# Shaping a minibinder for a C2H2-type domain-containing protein

A phenylalanine sits in a loop of the target, a C2H2-type domain-containing protein, with aspartates for neighbors. It belongs to a site that also takes in a strand and one face of a helix. The binder is a helical miniprotein of 90 residues.

Target sequence: MLTIDCKDVLSIKNELLVYVADKVAAIPTLKQHQFTLSTFDDDDIIDADLVISAIKEYLDSIDEGKNFAVISNDRKINITSISGRVIERESVEQSEMFTCTHCGFVTRYQVELNVHMRIHYL

Starting binder: NNSSSHLSRSFIRKIIRLIILILRAKRTGDPELKREAYELAEEILKQPNGEEKLKVFFKRNPHAFEYFKDFFKDSPPLREFLREVEEALQ

Predicted starting complex, target first:
């Protein structure tokens, strides 16, 4: 298991998790200020250098590679702001929500609402 | 490892792809990613012993189960399957 501490990059934690987990084919676990990467087989060890490289690739892709240090210690990777840089993301408005008109159930997904609505067509 | 507890690498990669699809779909609200996640889940469950293999996976990786339980809660067949998995994890 490898832990990625995202306290200094909270705004990109979810995107970073998706990129890194896909790149290294690892099982991700999302937490409030960090995420973890694990393997199904305990004998398989995630290469921390590969994860560091993936993190740096993602940071470079958003022009932030120079602003953050990515350092591993004892199966924990810390992403630390060098200069107090804070990554600001454009507000991603969750502008489309699908609401059941019968009971007020809310989802982001039309297919989930469609399946839910079946309980009302009796 | 014990040969009776191993899942094939290809099956494990399908589960990882499904986890990533779930996370992308939840973050973006993209209905196409949701549909892809449901299709991949169905494909996994249709494989020989797919249900048993998923239970083995979640027994070893219980934190990953939370993504599935929340994401598929409004699908009656998947909800019932995931309820069975949750009981097996107890």
């Amino acid at each position: 298991m490898l832990t990625i501490d995202c306290k200094d990059v909270l705004s990109i934690k979810n995107e970073l998790l998706v990129y890194v987990a896909d790149k290294v084919a690892a099982i991700p676990t999302l937490k409030q200020h960090q995420f973890t990467l694990s393997t199904f087989d305990d004998d398989d060890i995630i290469d921390a250098d590969l994860v560091i490289s993936a993190i740096k690739e993602y940071l470079d892709s958003i022009d932030e590679g120079k602003n953050f240090a990515v350092i591993s210690n004892d199966r924990k990777i810390n992403i630390t702001s060098i200069s107090g840089r804070v990554i600001e993301r454009e507000s991603v408005e969750q502008s489309e929500m699908f609401t059941c008109t019968h009971c007020g159930f809310v989802t982001r997904y039309q297919v989930e609402l469609n399946v839910h609505m079946r309980i009302h067509y009796l | 490892n014990n040969s009776s507890s191993h899942l094939s690498r290809s099956f494990i990669r399908k589960i990882i792809r499904l986890i990533i699809l779930i996370l992308r779909a939840k973050r973006t609200g993209d209905p196409e990613l949701k549909r892809e996640a449901y299709e991949l889940a169905e494909e996994i469950l249709k494989q020989p012993n797919g249900e048993e293999k998923l239970k083995v996976f979640f027994k070893r990786n219980p934190h990953a189960f939370e993504y599935f339980k929340d994401f598929f809660k409004d699908s009656p067949p998947l909800r019932e399957f995931l309820r069975e998995v949750e009981e097996a994890l107890q």

Every structure and binding change described here is a computational prediction, not an experimental observation. Each variant adds one mutation to the template, meaning the best design so far, and is compared with it. Mutations are always in the binder.

## The phenylalanine loop and its surroundings

Q: What happens with R60→W in the binder's third helix?

A: Predicted binding is reduced. R60 lies against target F40, hydrogen-bonds to its backbone and forms a salt bridge with target D42. With tryptophan, no reliable pose emerges. A bulky, neutral ring probably cannot reproduce arginine's mix of nonpolar stem and charged tip.

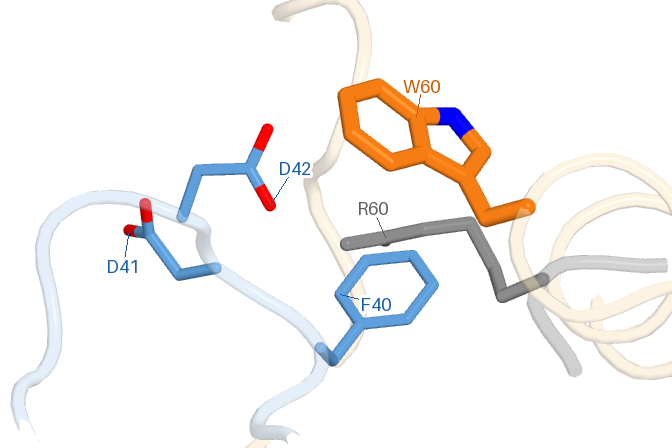
R60→W beside target F40, D41 and D42, with the old side chain gray, the new one orange and target residues blue. Throughout, dashed lines are the polar contacts of just the one model drawn; some don't hold up in repeat predictions, and the text doesn't count them.

Q: How does I16→L, in the first helix, fare?

A: It comes out behind in the prediction. I16 rests on target A25, A26 and I27, whereas the leucine variant cannot be placed with confidence. The two residues are the same size but branch differently, so shape seems to matter here.

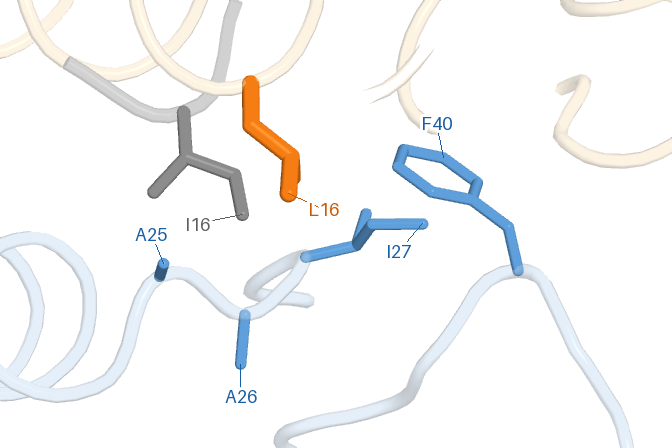
I16→L with target A25, A26, I27 and F40.

Q: What about S5→V, in the loop at the binder's N-terminus?

A: Predicted binding is essentially unchanged. Serine only grazes target F40 and valine makes no lasting contact, so little appears to be at stake. The starting design remains the template.

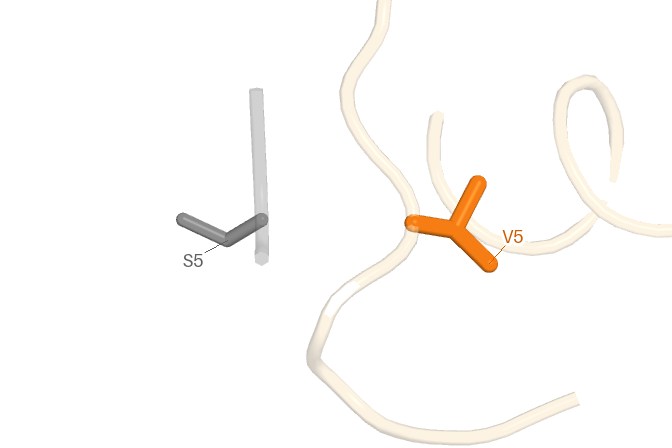
S5→V, with the old binder superposed on the new pose and no target residue near enough to draw.

Q: What does K26→Q do in the first helix?

A: It is predicted to be tolerated, without a gain. Lysine has no steady partner, and glutamine just brushes target M97. The pose shifts and binder R13 meets target A25, but this is not enough to change the template.

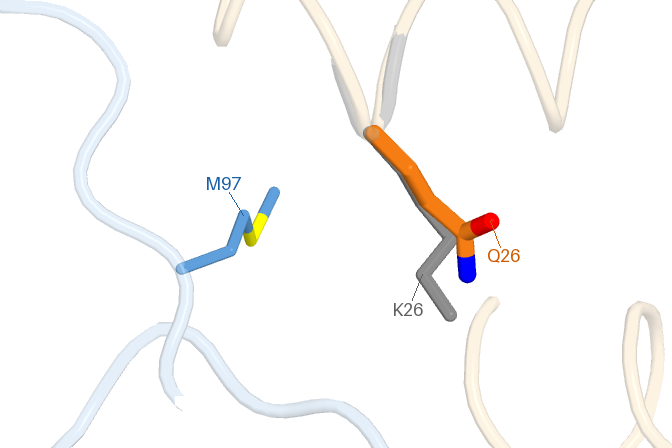
K26→Q near target M97, with the old binder superposed on the new pose.

## The target strand and the face opposite it

Q: What follows from A64→Q in the fourth helix?

A: The modelled interface improves. Alanine makes no steady contact. In a shifted pose, glutamine lies against target I27 and hydrogen-bonds to target T29 and the backbone of target P28. Its length and amide tip plausibly suit a strand offering both nonpolar surface and polar groups. This variant becomes the template.

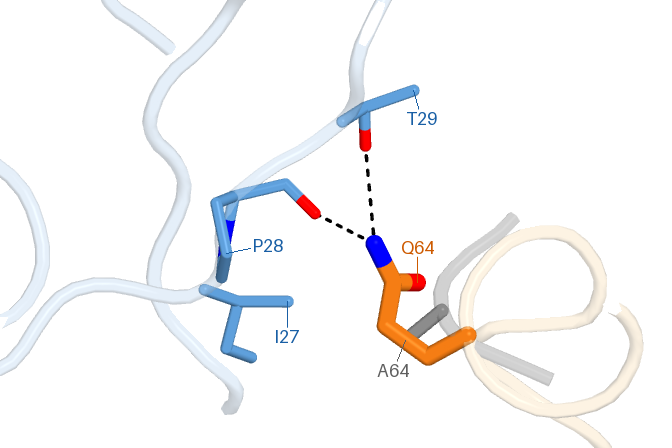
A64→Q with target I27, P28 and T29.

Q: How does the third helix take F57→P?

A: The mutation is predicted to be severely damaging. F57 packs against target I27 and F40, and with proline no dependable pose is found. Losing the ring probably leaves that surface uncovered, and proline may also distort the helix.

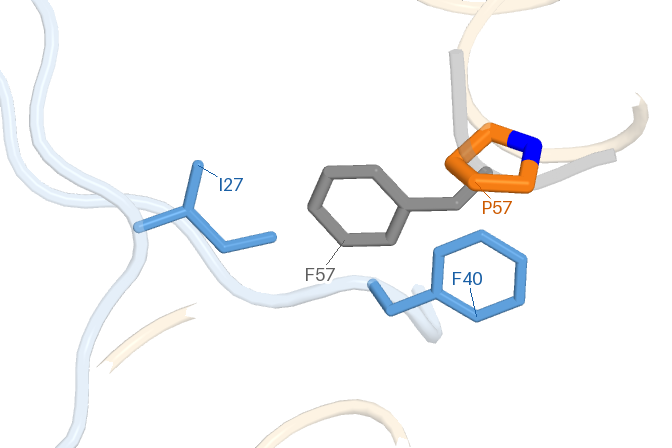
F57→P with target I27 and F40, the variant superposed on the earlier design's pose.

Q: Back in the first helix, what is the effect of I16→V?

A: Predicted binding is greatly reduced. Valine keeps isoleucine's branching but is a carbon shorter, and the fit against target A25, A26 and I27 gives way to an uncertain pose. Taken with leucine, this suggests that both reach and shape count.

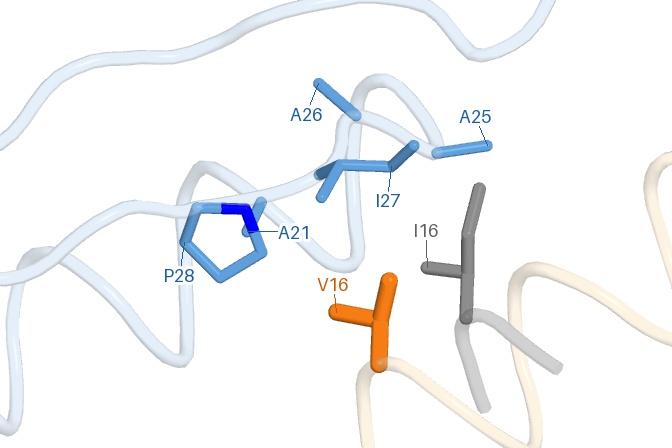
I16→V with target A21, A25, A26, I27 and P28.

Q: Where does Q64→L leave the design?

A: Far behind in the prediction, and without a trustworthy pose. Leucine might cover target I27, but its side chain cannot make glutamine's hydrogen bonds to target P28 and T29. Since little alanine allowed a pose, the trouble may be nonpolar bulk pressed against polar groups.

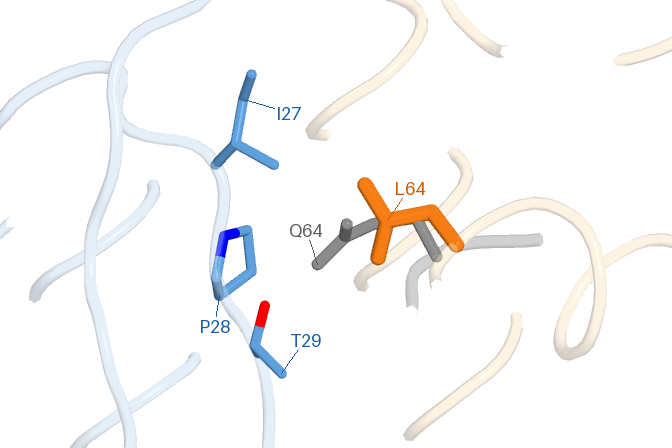
Q64→L with target I27, P28 and T29.

## Along the binder's first and third helices

Q: What does R24→N change?

A: Predicted binding stays about the same, and so does the template. Arginine touches target V18, and after a shift in pose asparagine does too. This contact apparently needs neither a long side chain nor a charge.

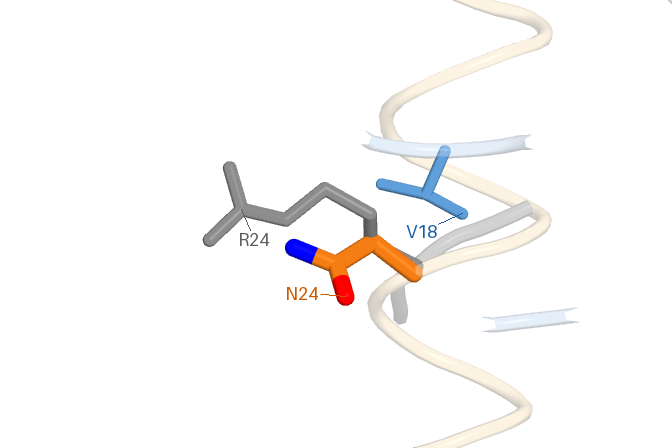
R24→N beside target V18.

Q: How does F57→L compare with the template?

A: It is computed to be highly unfavorable. Phenylalanine spans target I27 and F40, while leucine yields no convincing pose. Leucine is hydrophobic and suits helices, so the likely shortfall is the missing broad aromatic face.

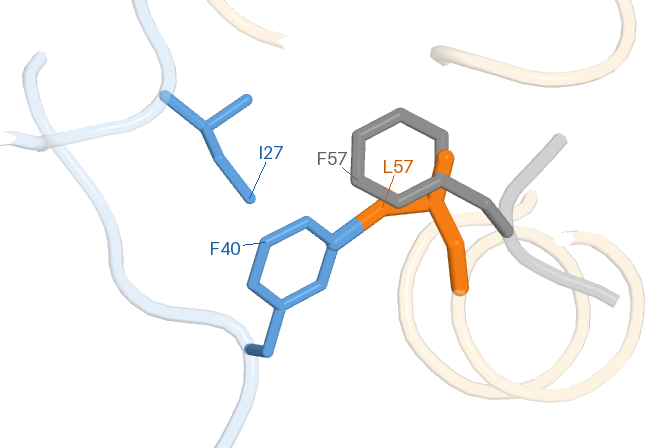
F57→L with target I27 and F40.

Q: What comes of R9→I, early in the first helix?

A: The modelled interface deteriorates. R9 forms a salt bridge with target D44, and isoleucine finds no steady partner. The pose moves and binder I20 picks up target V18, which seemingly does not make up for the lost charge pair.

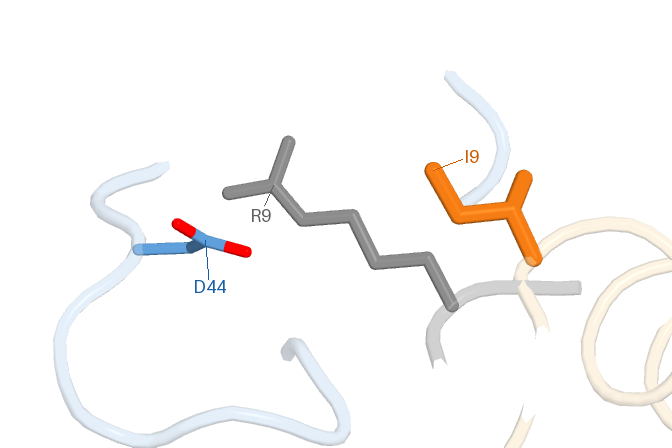
R9→I near target D44.

Q: And F57→K?

A: Predicted binding is sharply reduced, and the pose becomes uncertain. Lysine puts a flexible, charged chain where the ring met nonpolar target I27 and F40. All the replacements tried here lack that ring, which may be their shared weakness.

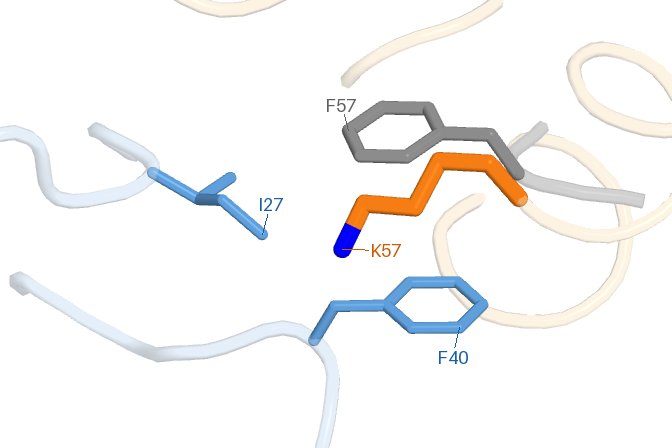
F57→K with target I27 and F40, the variant superposed on the earlier design's pose.

Q: What is the result of R60→N?

A: It is predicted to be very damaging, leaving no reliable pose. In this template R60 shows no salt bridge with target D42, but still lies against target F40 and hydrogen-bonds to its backbone. Asparagine is probably too short to do both. Given the tryptophan result, a long, flexible hydrogen-bond donor appears to fit best.

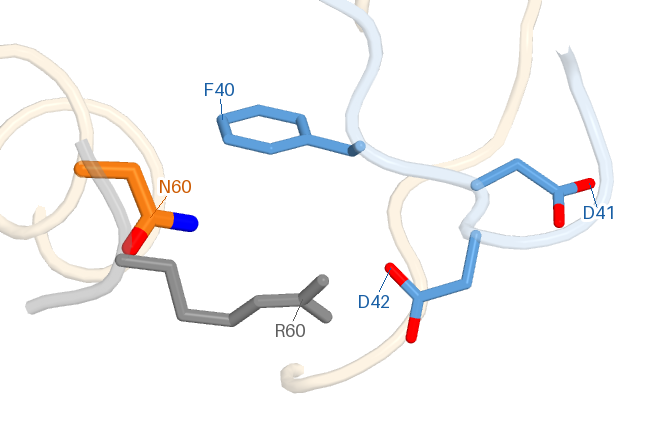
R60→N with target F40, D41 and D42.

## The target helix and the interface edges

Q: How does R27→I fare in the binder's first helix?

A: The modelled interface improves greatly. Arginine touches target N14 and forms a salt bridge with target E15. Isoleucine gives up the bridge but nestles against target N14, E15 and V18. As the pose shifts, binder I20 and L23 also settle onto target P28. Closer nonpolar packing probably outweighs the charge pair, and this variant becomes the template.

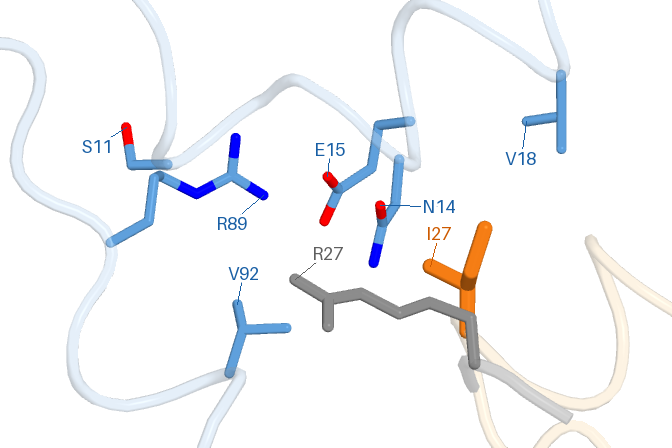
R27→I with target S11, N14, E15, V18, R89 and V92.

Q: What does H63→E do in the fourth helix?

A: It is predicted to be advantageous. Histidine rests on target T29, whereas glutamate, in an adjusted pose, forms a salt bridge with target K31. Matching that lysine's charge is the likely benefit. E63 joins Q64 and I27 in the template.

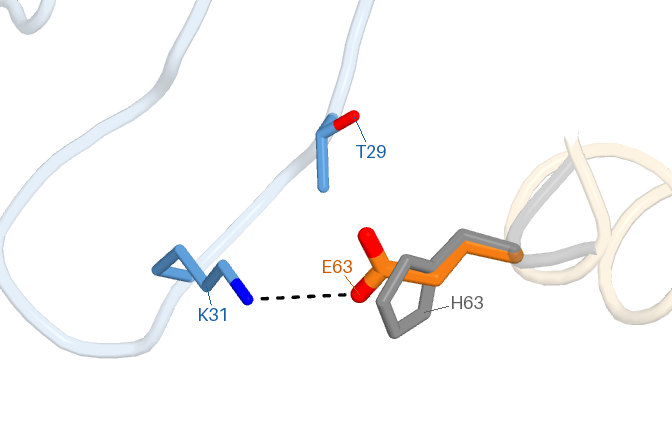
H63→E with target T29 and K31, the old binder superposed on the new pose.

Q: What is the effect of T28→A in the binder's first helix?

A: Predicted binding is effectively unchanged. Threonine only skims target R108, and alanine has no persistent contact after the pose shifts. The position looks peripheral, and the template keeps T28.

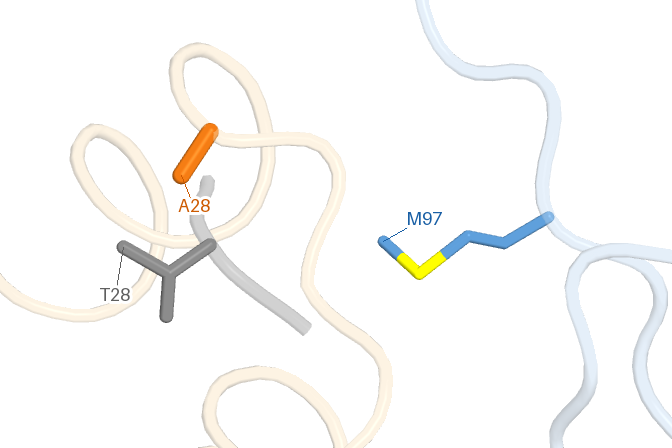
T28→A near target M97.

Q: In the same helix, what happens with I16→T?

A: It comes out far behind in the prediction. Threonine still touches target A26 and I27 but loses A25, and the shifted pose breaks the salt bridge between binder E63 and target K31. Threonine is short like valine, and polar too. With leucine also behind, this patch seems to call for isoleucine's particular shape.

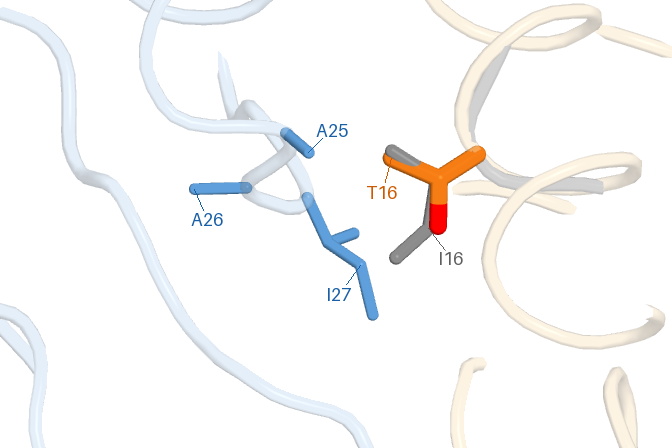
I16→T with target A25, A26 and I27, the old binder superposed on the new pose.

Q: How does P31→L, in the binder's second helix, turn out?

A: It is computed to be unfavorable. Proline lies against target Y109, while leucine loses that contact as the pose moves. Proline's compact ring often sits well on aromatic side chains, and its rigidity may also help position this helix.

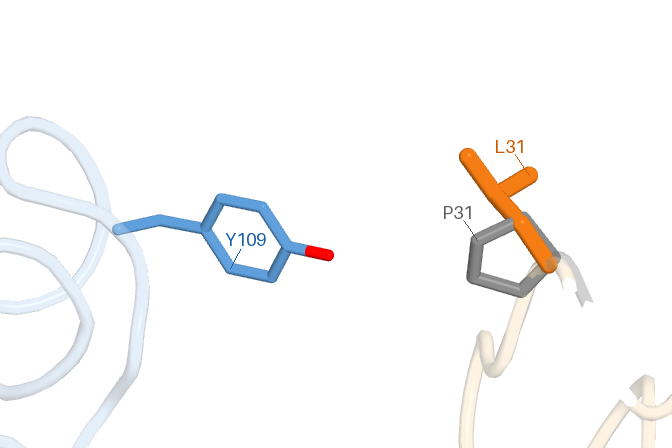
P31→L near target Y109.

## The complete interface

The best design carries R27→I, H63→E and A64→Q. It comes out far ahead of the starting binder in the prediction, and its interface is modelled with confidence.

Final binder: NNSSSHLSRSFIRKIIRLIILILRAKITGDPELKREAYELAEEILKQPNGEEKLKVFFKRNPEQFEYFKDFFKDSPPLREFLREVEEALQ

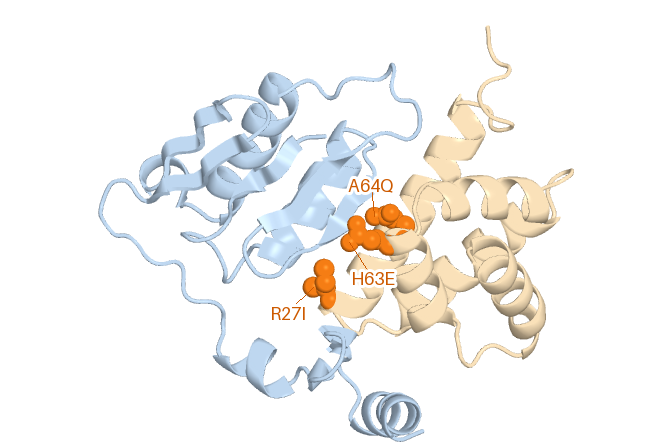
The whole final complex, with the target pale blue, the binder pale orange and side chains that differ from the start as orange spheres.

## What this target wants

The predictions favor a closely fitted nonpolar center. Binder F57 supplies an aromatic ring against target I27 and F40, and binder I16 fits target A25, A26 and I27. Isoleucine at binder position 27 extends the packing onto the target helix at N14, E15 and V18. Binder L7 and I12 also cover target F40, and binder I19, I20 and L23 cover target P28, though these positions were not varied.

Around that center, the predictions favor side chains matched to specific partners: R60 for the backbone of target F40 and for D42, Q64 for the strand at target P28 and T29, and E63 for target K31. Binder R9 and P31 also look worth keeping, while positions 5, 24, 26 and 28 accept the mutations tried with little predicted effect.

The changes to avoid, on these predictions, are shortening or reshaping I16, removing the ring at 57, exchanging R60 for a short or bulky neutral residue, and putting nonpolar bulk at 64. Salt bridges need judging one by one: isoleucine is favored over arginine at binder position 27, but not at position 9.